# A nanobody against a Herelleviridae nuclease

The surface this nanobody covered on a nuclease from Herelleviridae sp. was made of two helices, a short strand and an adjoining loop. One helix displayed arginines, the other carried acidic side chains, and hydrophobic residues lay between them.

Target sequence: MGRPEHYVEGYLVDECRRRGWWTAKFTSPGMRGVPDQIIVTPKRTCFVETKSDVGSVRRQQIRVITMMRRAGAHVYVAHTRADVDAIIEELSTYNQI

Starting nanobody: QVQLQESGGGLVQAGGSLRLSCAASGRTFGTYAMGWFRQAPGKEREFVAAIWRSGDKTYDADSVKGRFAISRDNAKNTVYLQMNSLKPEDTAVYYCAAVVAGDESGELLYYDYWGQGTQVTVSS

Modelled complex:
Amino acid sequence: MGRPEHYVEGYLVDECRRRGWWTAKFTSPGMRGVPDQIIVTPKRTCFVETKSDVGSVRRQQIRVITMMRRAGAHVYVAHTRADVDAIIEELSTYNQI
Amino acid sequence: QVQLQESGGGLVQAGGSLRLSCAASGRTFGTYAMGWFRQAPGKEREFVAAIWRSGDKTYDADSVKGRFAISRDNAKNTVYLQMNSLKPEDTAVYYCAAVVAGDESGELLYYDYWGQGTQVTVSS
């Protein structure tokens, strides 16, 4: 029994905003499979794909994420709130907080 | 963030077996997807195997499928690569890699953290 995808996404957004980081939904009309969120912090701009705790990243999404990372983007995948905590900790380390 | 250290490399005859270990320190290991890559002299680093955070999903390169098996023990903060039926072409420096909150992936640029490598030499 899994939780809906917005359970993780909402948590990500809330935790980022508590820290003063800018977040927004990220979309690309011309490309399917882009990550759900863009996050801007002082030291790192990144993208996060959020899924429910039982969801999988689809093959097309993996392909897009790989292409974005090849181009230099920082892209994370979060299936659970614990994954979000790990991402927040990583971003905090880069921002020395 | 996470620091990775490979061990278990060495010299082995063709047809033999080795088990590589990659010990992780620094952070909770269970939030990292892990992979093994290898680099032979004069060649580019190539994917060997990857494993999901829970250990229940893996992805292997075609060149090692059926011979190598990646596994993990999150209680010990360690990922393993069991290498069986070794061939001289498996000779390489083997690298452990990690990415926070990721899926298993064969793409080298997917991984943020890398170990220093361990040499595996397979003699004919």
């Amino acid at each position: 029994m899994g939780r809906p995808e917005h359970y993780v996404e909402g948590y990500l957004v809330d935790e980022c905003r508590r820290r003063g980081w800018w977040t927004a939904k990220f979309t690309s009309p011309g490309m399917r499979g882009v990550p759900d969120q863009i996050i801007v912090t002082p030291k790192r701009t990144c993208f996060v794909e959020t899924k429910s705790d039982v969801g999988s990243v689809r093959r097309q999404q993996i392909r897009v994420i790989t292409m974005m990372r090849r181009a230099g983007a920082h892209v994370y995948v979060a299936h659970t709130r614990a994954d979000v905590d790990a991402i927040i900790e990583e971003l905090s380390t880069y921002n020395q907080i | 963030q996470v620091q990775l250290q490979e061990s278990g490399g060495g010299l082995v005859q063709a047809g033999g077996s080795l088990r590589l270990s990659c010990a992780a320190s620094g952070r909770t290991f269970g939030t990292y997807a892990m992979g093994w890559f290898r680099q032979a002299p004069g060649k580019e680093r190539e994917f060997v195997a990857a494993i999901w955070r829970s250990g229940d999903k893996t992805y292997d390169a075609d060149s090692v499928k059926g011979r190598f098996a990646i596994s993990r023990d999150n209680a010990k903060n360690t990922v393993y690569l069991q290498m069986n039926s070794l061939k001289p072409e498996d000779t390489a420096v083997y690298y452990c890699a990690a990415v926070v909150a990721g899926d298993e992936s064969g793409e080298l640029l997917y991984y943020d953290y890398w170990g220093q490598g361990t040499q595996v030499t397979v003699s004919s």

All structures and binding effects described here came from computational prediction, and none from the bench. Residues are numbered sequentially along each chain, without an antibody numbering scheme.

Initially, the binder's CDR3 loop stretched across the site, with V100 against target Y76 and A86, and Y110 against target I65 and R69. Each round mutated the working design, meaning the best one so far.

## Round 1: A101Q/Y111W/D112P

The A101Q/Y111W/D112P variant may well have bound less tightly than the starting design, according to the prediction. In CDR3, A101 had nestled against target D83 and I87, while Y111 and D112 grazed target R69. The variant could not be placed reliably, and no single mutation could be blamed.

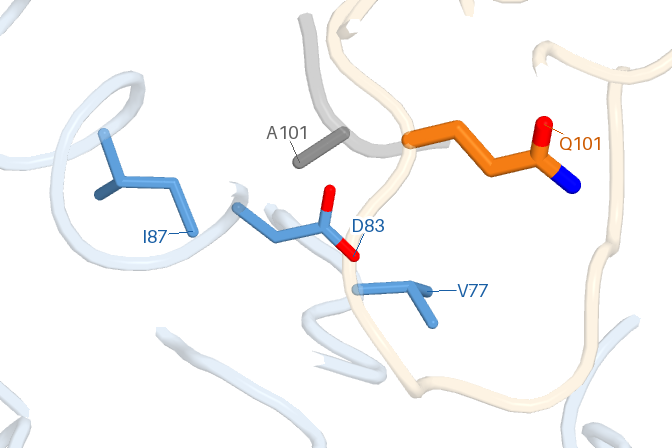
A101Q, laid onto the earlier pose near target V77, D83 and I87, with the old side chain gray, the new one orange and target residues blue. Dashes in these pictures mark polar contacts in a single prediction; the text counts only contacts that most of the models share.

## Round 2: A101F/D112Y

What A101F/D112Y did was reduce predicted binding, so it was dropped. No dependable binding arrangement emerged. Phenylalanine may have crowded the space beside target I87, or losing the negative charge near target R69 may have hurt.

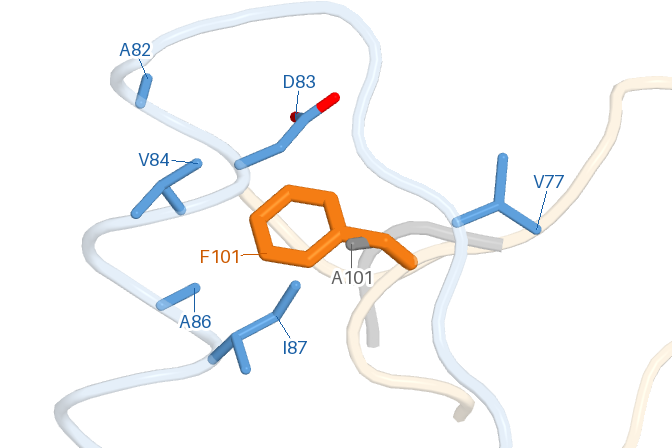
A101F near target V77, D83, A86 and I87.

## Round 3: G102V/D112H

Predicted binding after G102V/D112H was reduced, and the starting design stayed. Binder G102 had only brushed target V77. Valine restricts the backbone far more than glycine, and histidine removed an acid near target R69, but the variant's uncertain placement left the cause open.

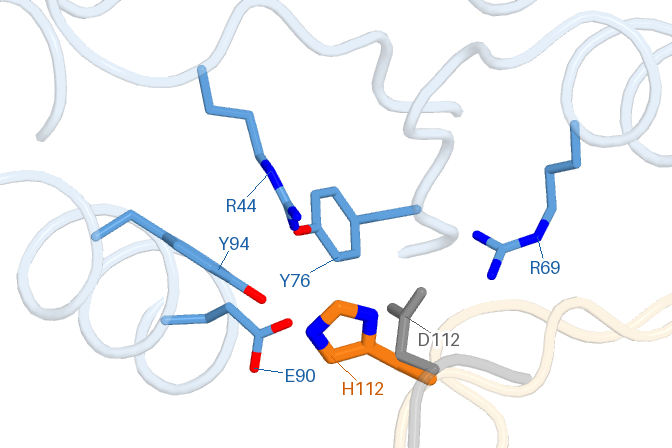
D112H, laid onto the earlier pose near target R69, Y76 and E90.

## Round 4: G102A

The G102A variant was a weaker predicted binder than the working design and was discarded. A single added methyl group near target V77 left the binding arrangement unresolved. This version of CDR3 may have needed glycine's flexibility or small size.

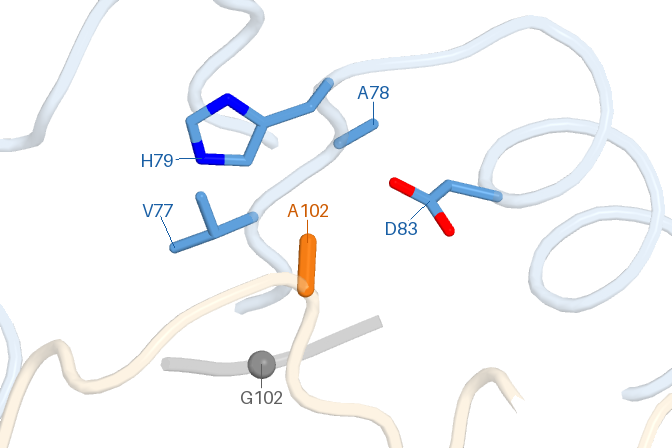
G102A near target V77, A78, H79 and D83.

## Round 5: M34V

M34V was likely an improvement in predicted binding, and it entered the working design. Neither residue at this CDR1 position held a contact with the target, although binder R53 now also pressed against its salt-bridge partner, target D83. Position 34 usually faces the nanobody's core, so the effect was plausibly indirect.

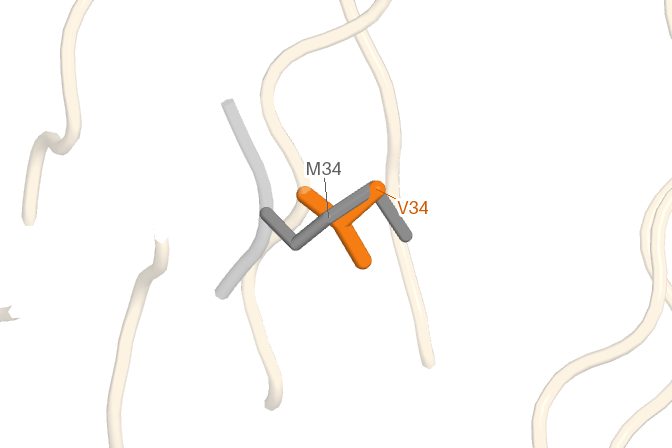
M34V, with no target residue close enough to draw.

## Round 6: G102A

Relative to the working design, now carrying V34, G102A made a much poorer predicted binder and was rejected. The light touch on target V77 again gave way to an uncertain placement. M34V had apparently not made this loop tolerant of alanine.

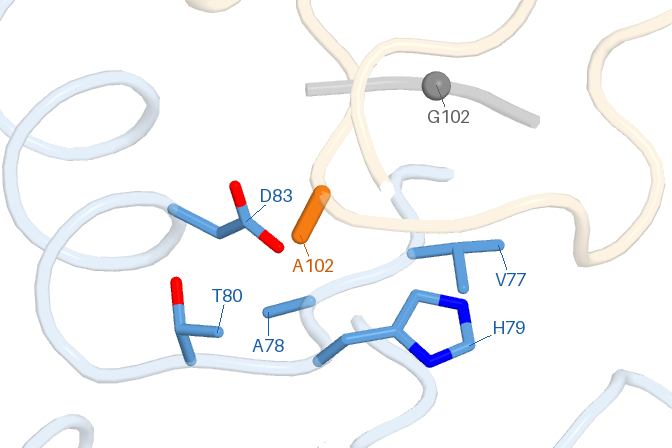
G102A, laid onto the earlier pose near target V77, H79 and D83.

## Round 7: R27L

Taken alone, R27L may well have loosened binding in the model, and it was not kept. In CDR1, R27 had formed a salt bridge with target E89 and a hydrogen bond with T93. Leucine's side chain can make neither, which probably explained why the variant found no settled position.

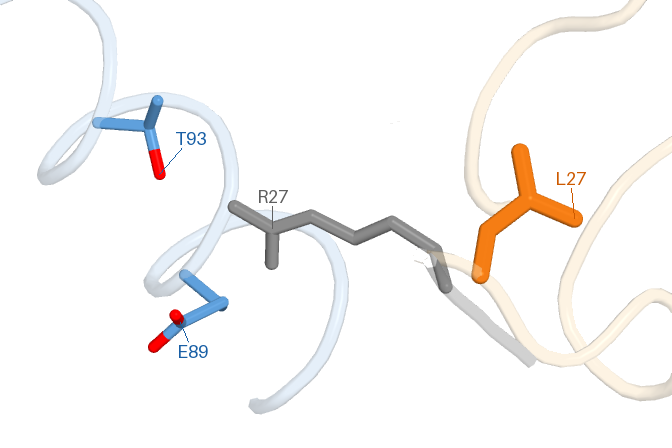
R27L near target E89 and T93.

## Round 8: R27N/A101N/E107H

What R27N/A101N/E107H did was sharply reduce predicted binding, so the working design stood. The mutations removed the charges that paired binder R27 with target E89 and binder E107 with target R70, and put a polar group where alanine had met target I87. Any of these could explain the unreliable placement.

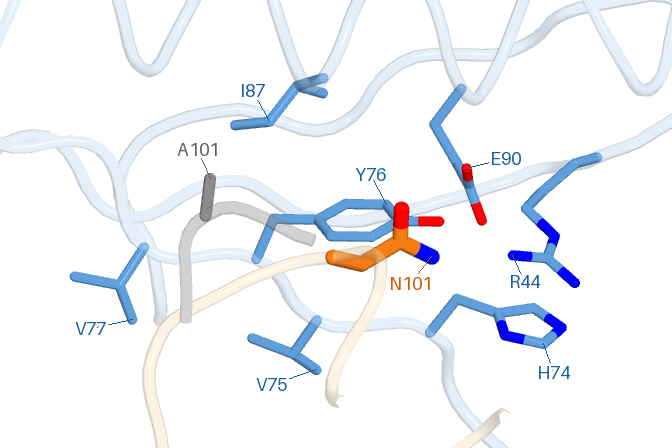
A101N, laid onto the earlier pose near target Y76, V77 and I87.

## Round 9: R53N/A101I

Predicted binding after R53N/A101I was greatly reduced, and the pair was dropped. Both original residues had touched target D83, R53 through a salt bridge from CDR2. The new arrangement was unresolved, but losing that charge while adding bulk nearby was a plausible cause.

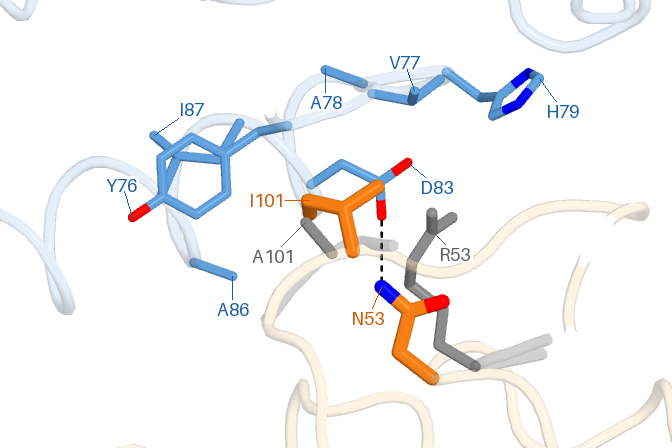
R53N/A101I near target H79, D83, A86 and I87.

## Round 10: Y32F/G102P/D103Y

The Y32F/G102P/D103Y variant was a far weaker predicted binder, with no trustworthy placement, and was discarded. Binder Y32, which had grazed target E90, lost its hydroxyl, and proline constrained CDR3. Tyrosine replaced the aspartate that had hydrogen-bonded to target H79. Their effects could not be separated.

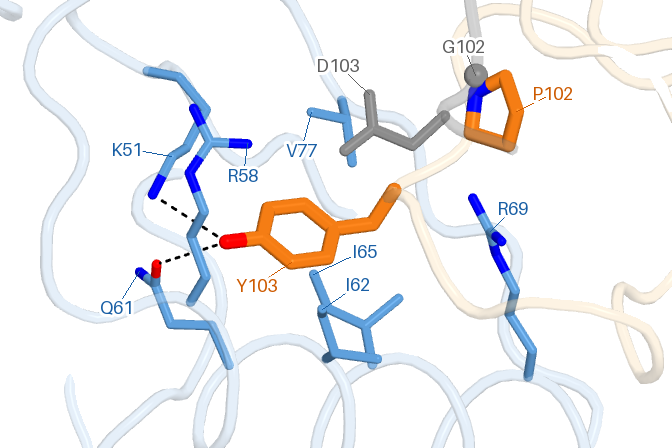
G102P/D103Y near target I62, I65, R69 and V77.

## Round 11: V100A

V100A was likely a large setback for predicted binding, so valine stayed. Binder V100 had sat against target Y76, A86 and E90. With alanine the binder had no clear position, suggesting that valine's methyl groups filled an important space between strand and helix.

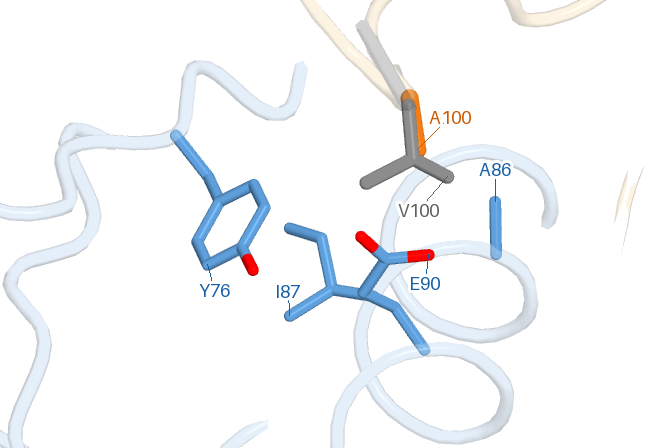
V100A near target Y76, A86, I87 and E90.

## Round 12: W52S/E107D/L109D

Relative to the working design, W52S/E107D/L109D made a better predicted binder, and all were carried forward. The mutated positions actually lost contacts: S52 no longer reached target H79, D107 only skimmed target R70, and D109 lacked leucine's contact with that arginine. Binder D103 also lost its hydrogen bond to target H79.

Elsewhere, binder R53 and the A101 backbone gained hydrogen bonds to the backbone of target V77, and binder T31 met target A82. The gain may have come from the loops reseating against the strand.

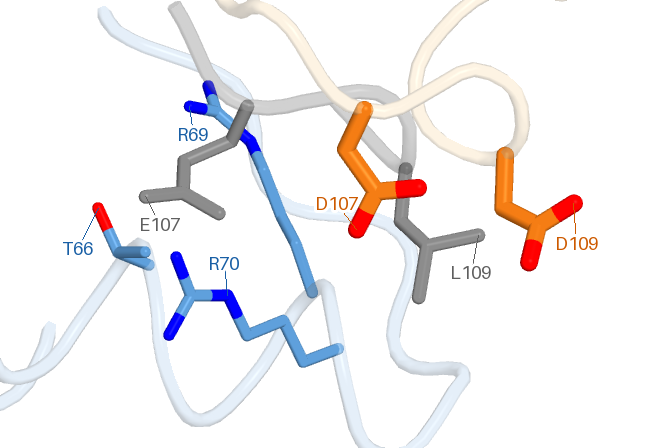
E107D/L109D near target T66, R69 and R70.

## Round 13: G30S/D103G/Y110W

The G30S/D103G/Y110W variant may well have bound more tightly in the model, and it became the working design. Binder Y110 had rested on target T66 and R69. The larger tryptophan also covered target I62, I65 and V77, and hydrogen-bonded to T66 and, through the backbone, R69. Neither S30 nor G103 engaged the target.

The backbone pairing with target V77 shifted from binder A101 to G102, while R53's bond to V77 and T31's contact with target A82 disappeared. Binder V100 reached target I87, and binder E104 reached target V57. Burying hydrophobic surface under tryptophan was an attractive explanation, though it was never tested alone.

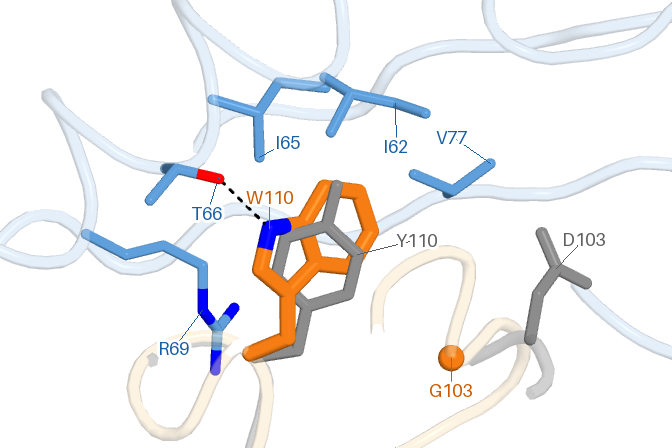
D103G/Y110W near target I62, I65, T66, R69 and V77, with the old binder laid onto the new pose.

## Round 14: V99D/E104L/D107H

What V99D/E104L/D107H did was severely reduce predicted binding, and it was rejected. Binder E104 had hydrogen-bonded to target H79, and D107 had by now formed a salt bridge with target R70. Both acids were removed, while V99, marginally touching target R69, became charged. The uncertain placement could not reveal which mattered most.

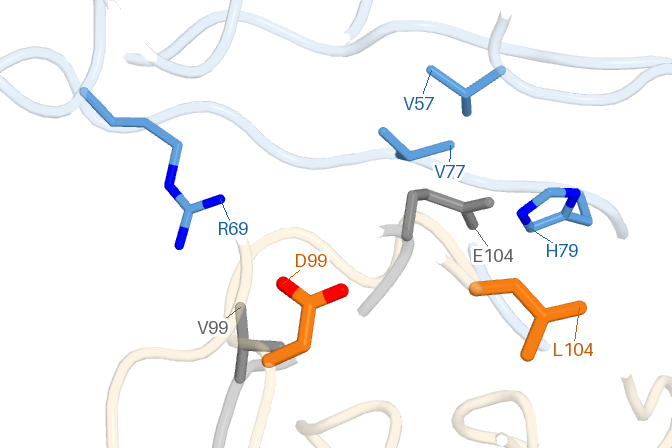
V99D/E104L near target V57, R69, V77 and H79.

## Round 15: T31R

Predicted binding after T31R was improved, and the mutation was kept. The CDR1 arginine preserved threonine's contact with target A86 and extended to E89, taking over the salt bridge from binder R27. It may have been better positioned to combine packing with charge pairing on this acidic helix.

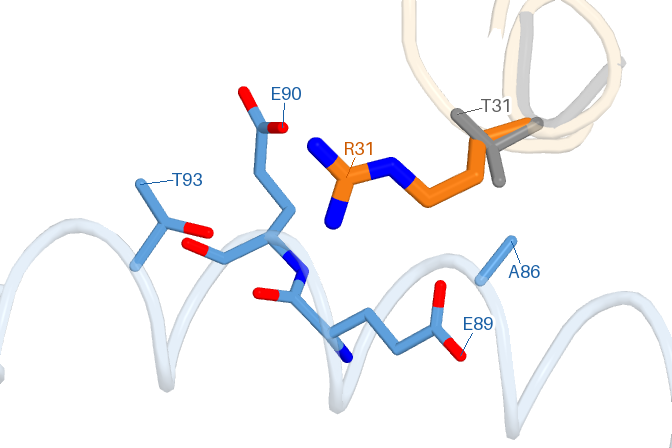
T31R near target A86, E89, E90 and T93.

## Round 16: G102A/G103L

The G102A/G103L variant was a stronger predicted binder than the working design and replaced it. Binder A102 kept the backbone hydrogen bond to target V77 and added side-chain contact with it, while L103 made no lasting contact. Binder E104 traded packing against target H79 for I62, and binder D107 left target T66.

G102A had lowered predicted binding in rounds 4 and 6. The reseated loop, the neighboring leucine or both may now have accommodated it.

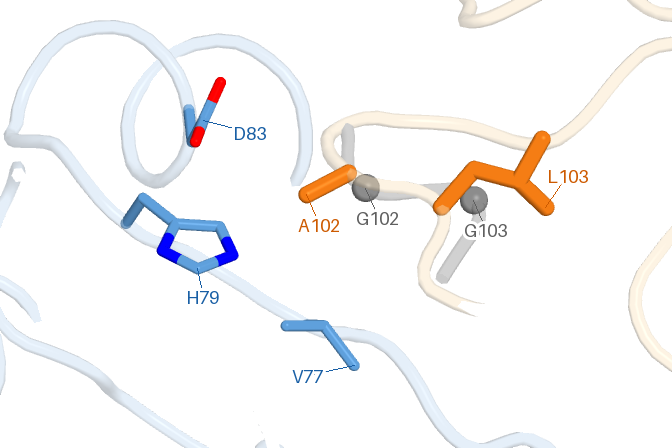
G102A/G103L near target V77, H79 and D83.

## The final design

The best design overall carried G30S/T31R/M34V/W52S/G102A/D103L/E107D/L109D/Y110W. Its modelled interface was confident, and its predicted binding was far better than at the start.

Final nanobody: QVQLQESGGGLVQAGGSLRLSCAASGRTFSRYAVGWFRQAPGKEREFVAAISRSGDKTYDADSVKGRFAISRDNAKNTVYLQMNSLKPEDTAVYYCAAVVAALESGDLDWYDYWGQGTQVTVSS

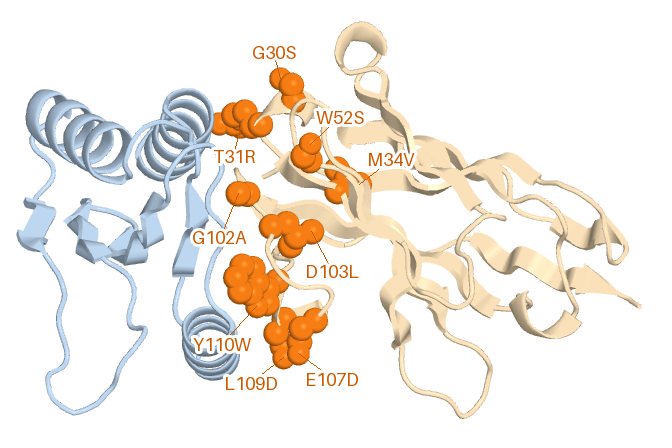
The final complex, with the target pale blue, the binder pale orange and side chains that differ from the start as orange spheres.

## What this target wants

The predictions favored a hydrophobic center in CDR3: valine at 100 against target Y76, A86 and I87, alanine at 101 beside target D83 and I87, and tryptophan at 110 over target I62, I65 and V77. A small residue at 102 paired its backbone with target V77, with alanine favored only in the later loop.

Around that center they favored complementary charges. In the final model, binder R27, R31 and R53 met target E90, E89 and D83, respectively. Binder D107 and D109 paired with target R70, and binder D112 with target R69. Hydrogen bonds joined binder Y32 and Y113 to target E90, and binder E104 to target H79.

The predictions argued most directly against shrinking binder V100 or replacing R27 with leucine. They also disfavored enlarging A101 or removing the charges at binder positions 53, 107 and 112, although those changes were only tried in combinations.